An antibody Fv against a winged helix-turn-helix regulator from Methanobrevibacter

The target is a winged helix-turn-helix transcriptional regulator from Methanobrevibacter, or possibly one domain of it. The binder is an antibody Fv. All structures and binding outcomes here are computer predictions, with no measurement behind them.

Target sequence: MEEKLNKDEIWDLIGFIKISQTRYNTLKALEKDFLMPSEISRRTGIRTSQVSSALQKMKARGLVVCKNEHVRKGRIYMITEKGSMLLDMLDNNI

Starting design: VH: EVKLLESGGGLVKPGGSLKLSCTASGIDVEFWQMSWVRQIPEKRLEWVASIGFEDNIAYPDSVAGRFTISRDNVRNILYLQMSSLRSEDTALYYCARGRKFDYWGQGTLVTVSS VL: DIVMTQAAFSNPVTLGTSASISCRSTKSLFELSGYNSLYWYLQKPGQSPQLLIYQFDSLASGVPNRFSSSGSGTDFTLRISRVEAEDVGVYYCAQLSSIPKTFGGGTKLEIK

Predicted structure:
């Protein structure tokens, strides 16, 4: 793993989140809590299937992790440091 | 591991200028909101400046027009340029990371006195 | 400006008992971001502030769950169950959503 984030990778991640309100809202829900997709769906109003799809894509990018990968139902997700950095960056109100 | 180290504090006369530095490691200051917060010894904490993504900047009225926050993203340093200093600017100055102020440096002491 | 007010001292507590630290704001923190704008920091003797609670009720990384936060629109309480010697220091509340961002004056926790 690189010692320092590549700037091009950061801009790609910004675009990846900004193009999709579903990805942003899913990531934002994890800012405070570890949640299952159904809980995120309830809080955001987004269909659970769309939440699950967003989580897989964000997990592949290192923005979230699953705490209990081995279960098929009741998977719990949490935000990573990289995910937190993107929210800090994207929520640009001071 | 995130580390922040402030430097550049010292004794300065009223009306003078001083530039503080915060050297960061373990993060890129370019991609985080970064802030200066000051503490009058054994007293209240006071927010002084923030710089966010794409250089969105804010100050309280008490320092607006006198202080300028900036950063050098290549050297990974956050700055606070202070001018027209007053005795009430005497404080320990911290840099802090993010919207939550989740990491703080150890502070650098600025004393404004005749 | 939103003024955050704290008493300068808590009553000294016996190790192992509970402590409560109060904070009041001049404006409801709920209206703009709800309780998301309330933060608590601890400054141990000789140290920099450290984040304890963010966005009203979320524990910062590494903070034990004997710390908790409660409150309503303008009245907030940090509760510390089973106080330990390492909890000694000054506790600050803050609101970080409105400009200017503001801190309380700090409450010193003392052990009997």

Binder residues carry the prefix H: for the heavy chain or L: for the light chain, and target residues carry none. Numbering runs sequentially along each chain and follows no antibody scheme.

The starting design lays three aromatic side chains against the target's helices. H:Phe31 rests on Lys7, Ile10 and Met89, H:Trp32 on Met85 and Asp88, and H:Phe53 on Trp11 and Ile14. Beside them, H:Glu30 forms a salt bridge with Lys7. Ile94, the last residue of the target sequence, lies among H:Gln33, H:Ser50, H:Asn56, H:Ala58, L:Ile99 and L:Lys101. H:Asn56 also hydrogen-bonds to the backbone of Asn92, and H:Arg99 leans on Asp91. In CDR-L2, L:Gln55 and L:Asp57 hold Lys32, the latter through a salt bridge. Each trial alters the template, meaning the best design so far, and is compared with it.

Trial 1. With L:p.Tyr35Asp introduced, the predicted affinity of the binder for the target rises. Neither the tyrosine nor the aspartate at this CDR-L1 position makes a lasting contact with the target. The gains appear elsewhere: H:Trp32 reaches Ser84, H:Glu54 settles against Trp11, and the framework residue L:Tyr54 hydrogen-bonds to the backbone of Glu31. The effect therefore seems indirect, perhaps a small adjustment in how the Fv sits. The change enters the template.

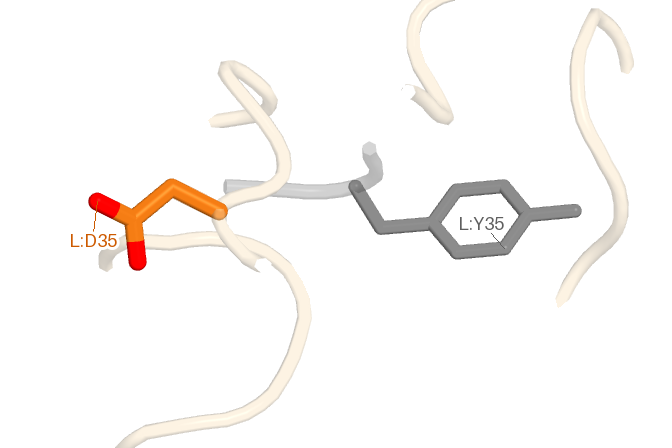
The site of L:p.Tyr35Asp, with the earlier binder laid onto the new pose, the old side chain gray and the new one orange; target residues, blue in the close-ups, are too distant to be drawn here. Throughout, dashed lines are the polar contacts of just the one model drawn; only those that persist from model to model count as bonds in the text.

Trial 2. Introduce H:p.Asp28Thr and what you get is a predicted improvement in binding. The aspartate, in CDR-H1, only grazes Glu3, Lys4 and Leu5, and the threonine has no persistent contact at all. Across the interface, L:Gln55 stops packing against Lys32. Removing a negative charge near Glu3 might help, but the contacts themselves do not account for the gain. H:Thr28 is carried forward.

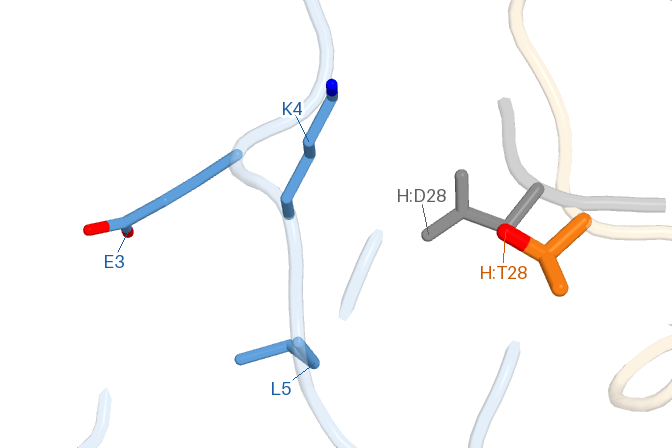
H:p.Asp28Thr beside Glu3, Lys4 and Leu5 of the target.

Trial 3. The modelled grip of the H:p.Phe31Ile variant on the target loosens greatly. In the template, this CDR-H1 phenylalanine covers a hydrophobic patch formed by Ile10, Met85 and Met89. With isoleucine, the complex cannot be placed reliably, so no new contacts can be described. Isoleucine is also hydrophobic, but it is shorter and branches close to the backbone, and it probably cannot span the patch as a flat ring does. The phenylalanine stays.

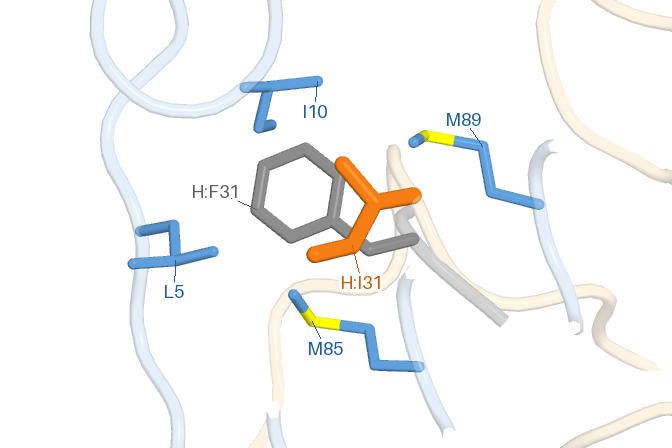
H:p.Phe31Ile with target residues Leu5, Ile10, Met85 and Met89.

Trial 4. With H:p.Ser50Leu, the binder is expected to bind far less tightly. Both side chains touch Ile94 from CDR-H2, but the surroundings change. H:Phe53 and H:Asn56 lose their hydrogen bonds to Asn92, and H:Ala58 loses Ile94. New packing of H:Phe31 on Leu5, H:Asn56 on Ile94 and L:Ser58 on Lys32 does not compensate. Although leucine looks a natural partner for isoleucine, its bulk likely pushes the target's tail out of position. The template keeps serine.

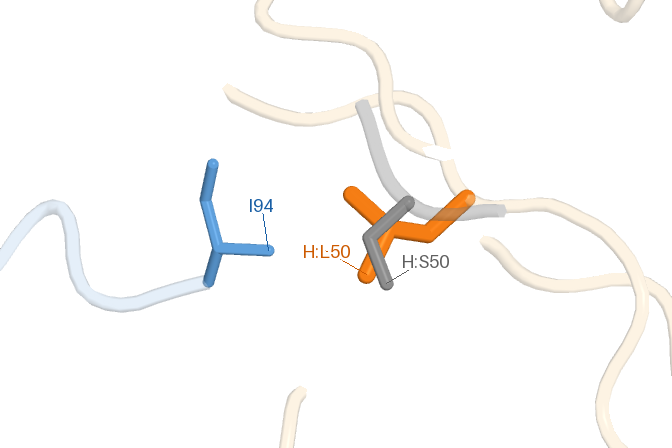
H:p.Ser50Leu next to the target's Ile94.

Trial 5. When it comes to H:p.Phe31Tyr, predicted binding stays about where it was. Tyrosine covers Ile10, Met85 and Met89 just as phenylalanine does, and H:Asn56 picks up a contact with Ile94. Set beside the isoleucine result, this suggests that the patch needs an aromatic ring and accommodates a hydroxyl without rewarding it. The template is unchanged.

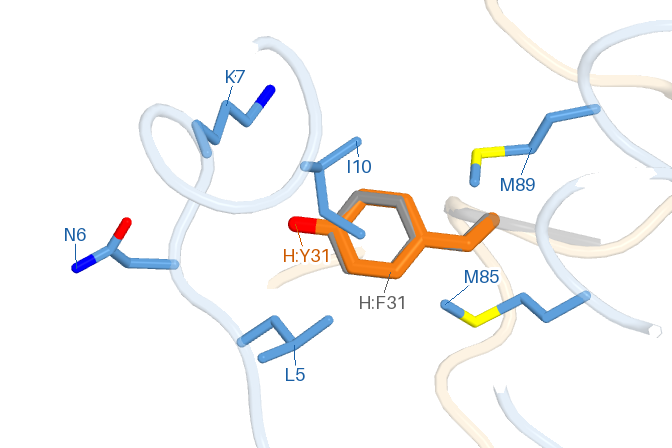
H:p.Phe31Tyr among target residues Leu5, Asn6, Lys7, Ile10, Met85 and Met89.

Trial 6. With H:p.Trp32Met introduced, the computed affinity falls steeply. The CDR-H1 tryptophan lies across Glu81, Ser84, Met85 and Asp88, about two turns of helix, whereas methionine merely brushes the last two. H:Phe31 also loses Met85, H:Glu54 loses Trp11, and the backbone hydrogen bond from H:Gln33 to Asp88 disappears. The only gains are H:Phe31 against Lys7 and L:Gln55 against Lys32. The broad, rigid indole appears both to cover the helix and to steady its neighbours, which a thin, flexible chain cannot do. Tryptophan is retained.

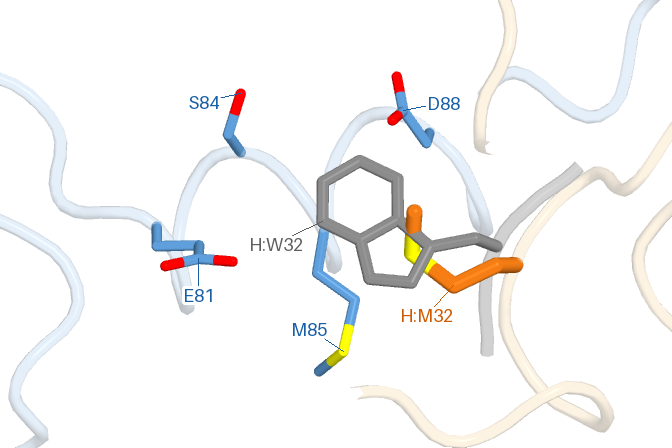
H:p.Trp32Met with the target's Glu81, Ser84, Met85 and Asp88.

Trial 7. Introduce H:p.Asn56Ile and the prediction is a decline in binding. The asparagine of CDR-H2 hydrogen-bonds to the backbone of Asn92. Isoleucine has no polar group to do so and lies against Ile94 instead. Meanwhile, L:Ser58 exchanges its hydrogen bond to Lys32 for plain packing. A directional bond to the tail's backbone seems to be worth more here than another hydrophobic contact. The change is dropped.

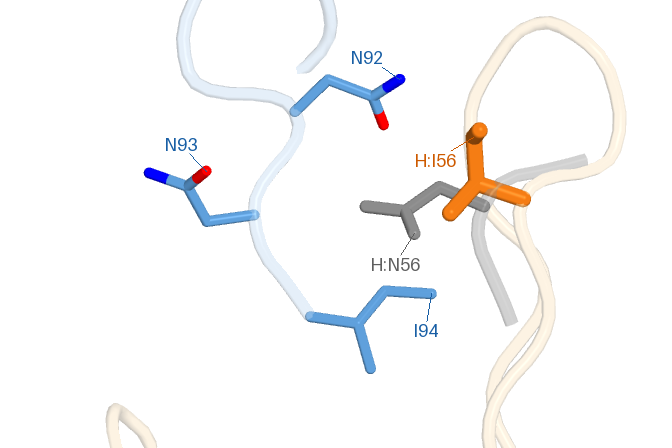
H:p.Asn56Ile alongside Asn92, Asn93 and Ile94 of the target.

Trial 8. The predicted grip of the H:p.Ser50Asn variant loosens markedly. Asparagine still touches Ile94, but the hydrogen bonds from H:Phe53 and H:Asn56 to Asn92 are lost, as is the one from H:Arg99 to the backbone of Asp91. H:Gln33 makes additional contacts with Asp88, and H:Phe31 reaches Leu5, without making up the deficit. A polar and a nonpolar replacement have now broken the same two bonds to Asn92, which points to size as the likely problem. Serine remains.

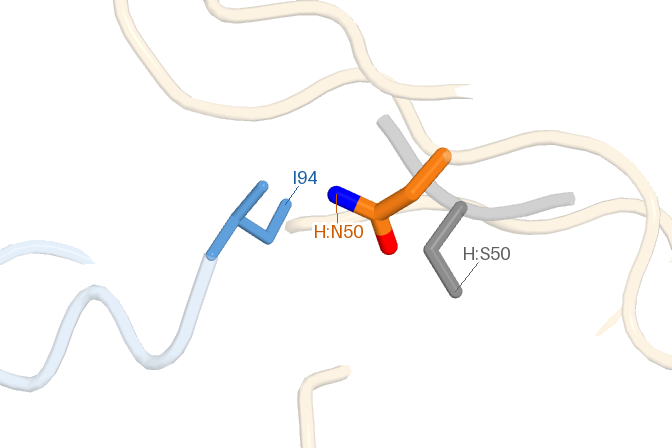
H:p.Ser50Asn and the target's Ile94.

Trial 9. With H:p.Ile51Tyr, the binder is expected to bind less tightly. The isoleucine, in CDR-H2, has only a glancing contact with Ile94, and the tyrosine has no stable contact with the target. H:Asn56 gains packing on Ile94, so the contacts offer little explanation. This position commonly faces into the antibody domain, where a large ring could disturb the support of the loop. The change is not kept.

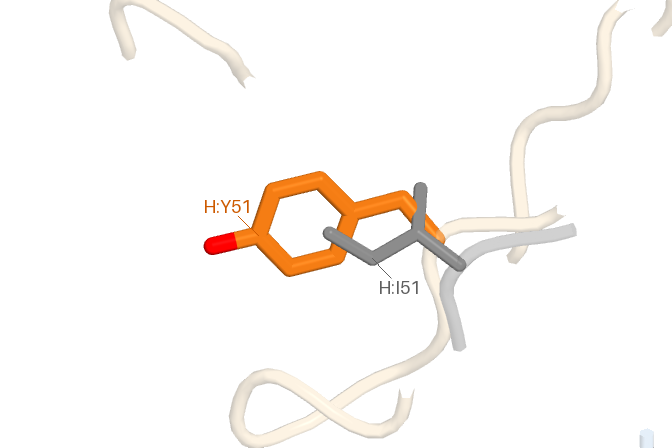
The site of H:p.Ile51Tyr, with no target residue near enough to be drawn.

Trial 10. As for H:p.Gln33Glu, predicted binding gets much worse. In the template, this CDR-H1 glutamine hydrogen-bonds to Asp88 through its backbone. The glutamate variant yields no dependable arrangement of the complex. Because the two side chains are almost the same shape, the probable cause is the new negative charge, placed close to Asp88 on a stretch that also carries Asp91. Glutamine stays in the template.

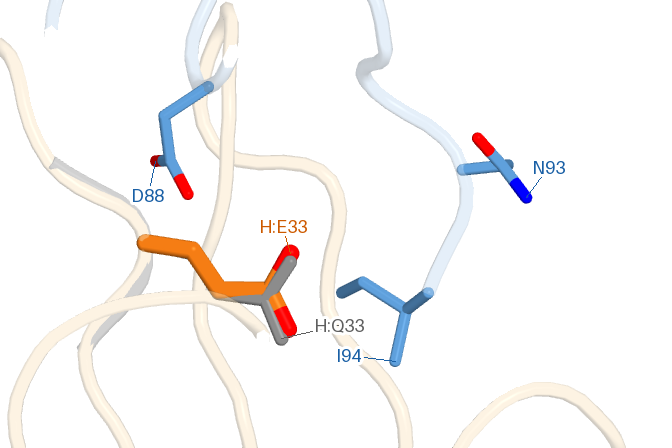
H:p.Gln33Glu, with the variant laid onto the earlier design's pose, near the target's Asp88, Asn93 and Ile94.

Trial 11. With L:p.Ser58Ala introduced, the modelled affinity rises. The serine of CDR-L2 hydrogen-bonds to Lys32, while alanine packs against it, and L:Tyr54 and L:Gln55 now pack against that lysine too. Lysine has a long hydrocarbon stem beneath its charged tip. With L:Asp57 available to pair with the charge, a methyl group may serve better than a hydroxyl, letting the loop close around the stem. The change joins the template.

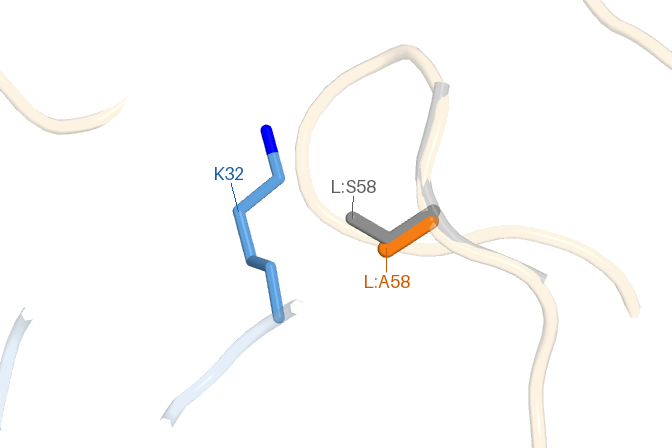
L:p.Ser58Ala beside the target's Lys32.

Trial 12. Introduce H:p.Gln33Ser and what follows is a computed decline in binding. Serine keeps the backbone hydrogen bond to Asp88 and adds a second hydrogen bond to the same residue. However, L:Ile99 loses its contact with Ile94, and L:Tyr54 its packing on Lys32. The shorter side chain may leave the space near the tail underfilled. Together with the glutamate result, this suggests that the position needs both glutamine's length and its neutrality. The template is left as it is.

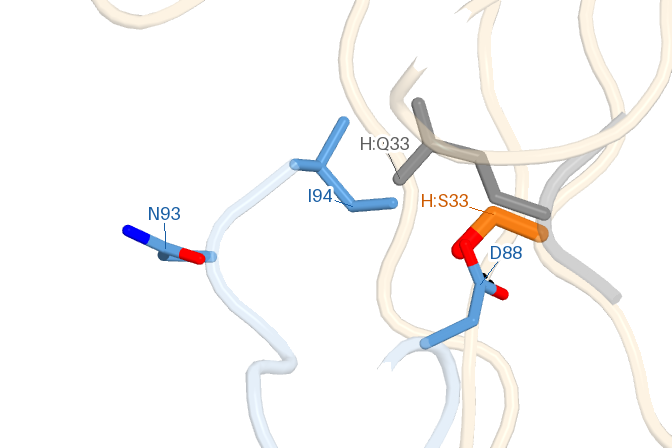
H:p.Gln33Ser with Asp88, Asn93 and Ile94 of the target.

Trial 13. The expected grip of the L:p.Ile99Leu variant neither tightens nor loosens appreciably. Both isomers rest against Ile94 from CDR-L3, and no other contact changes. This side of the pocket apparently accepts either branching pattern in a hydrophobic side chain of this size. Isoleucine is kept.

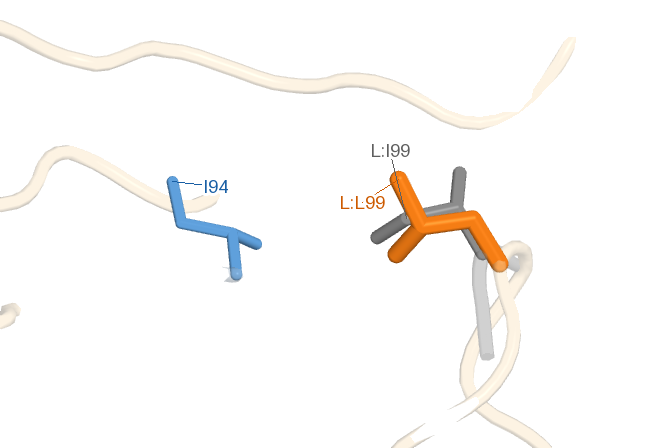
L:p.Ile99Leu against the target's Ile94.

Trial 14. With H:p.Thr28Asp, the binder is predicted to bind less tightly. The change restores the starting residue in CDR-H1. Where threonine makes no regular contact, aspartate now packs against Lys4 and forms a salt bridge with it. That apparent gain does not explain the outcome, although an exposed salt bridge often repays little of the cost of shedding water. The result agrees with trial 2, so threonine is favored in both directions and stays.

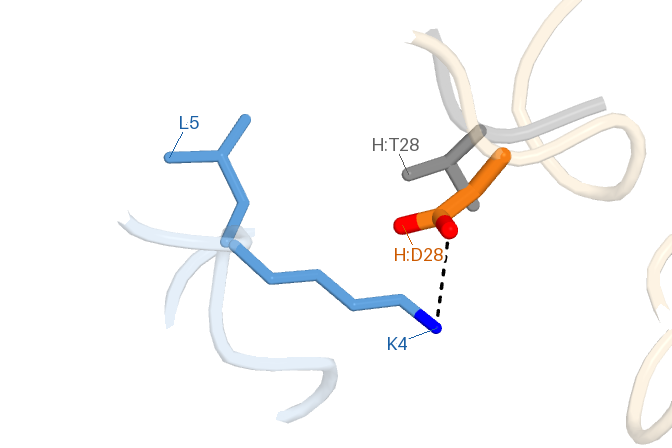
H:p.Thr28Asp near the target's Lys4 and Leu5.

Trial 15. When it comes to H:p.Ile57Thr, modelled binding gets worse. Both residues only skim Ile94, and no other contact is gained or lost, so the cause is not visible at the interface. The larger, nonpolar isoleucine may help to hold the shape of CDR-H2 between H:Asn56 and H:Ala58. The change is set aside.

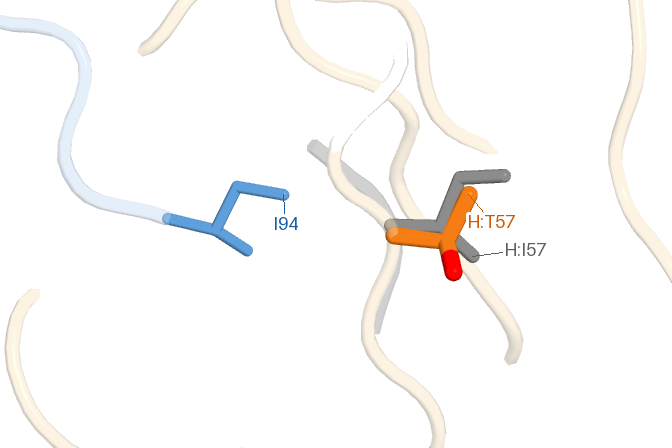
H:p.Ile57Thr close to the target's Ile94.

The best design overall is the template from trial 11, which combines L:p.Tyr35Asp, H:p.Asp28Thr and L:p.Ser58Ala. It is predicted to bind far better than the starting design, and its modelled interface is of moderate confidence.

Final design: VH: EVKLLESGGGLVKPGGSLKLSCTASGITVEFWQMSWVRQIPEKRLEWVASIGFEDNIAYPDSVAGRFTISRDNVRNILYLQMSSLRSEDTALYYCARGRKFDYWGQGTLVTVSS VL: DIVMTQAAFSNPVTLGTSASISCRSTKSLFELSGDNSLYWYLQKPGQSPQLLIYQFDALASGVPNRFSSSGSGTDFTLRISRVEAEDVGVYYCAQLSSIPKTFGGGTKLEIK

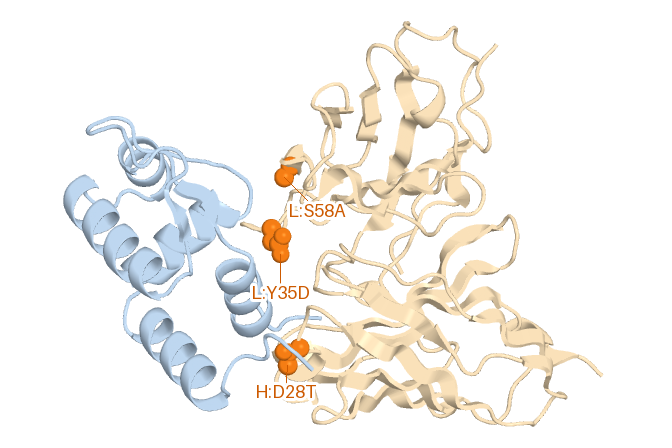
The whole final complex, with the target pale blue, the binder pale orange and the side chains that differ from the start as orange spheres.

On the target's helices, the predictions favor broad aromatic side chains: phenylalanine or tyrosine at H:31 over Ile10, Met85 and Met89, and tryptophan at H:32 along Glu81 to Asp88. Near Asp88, they favor a long, neutral glutamine at H:33. The tail appears to want a snug pocket, with a small serine at H:50, asparagine at H:56 to bond to the backbone of Asn92, and isoleucine or leucine at L:99 against Ile94. At Lys32, alanine is preferred to serine at L:58, next to the salt bridge from L:Asp57. Other parts of the final interface are untested by substitution, including H:Phe53 on Trp11, Ile14 and Met89, and the salt bridges of H:Glu30 with Lys7, H:Arg97 with Glu81 and H:Arg99 with Asp91.

The predictions argue against the aliphatic replacements tried at H:31 and H:32, extra bulk at H:50, and an acidic or shortened side chain at H:33. Positions with little or no target contact also matter, with aspartate favored at L:35, threonine at H:28, and isoleucine at H:51 and H:57. An added hydrogen bond or salt bridge is not enough by itself to improve predicted binding to this target.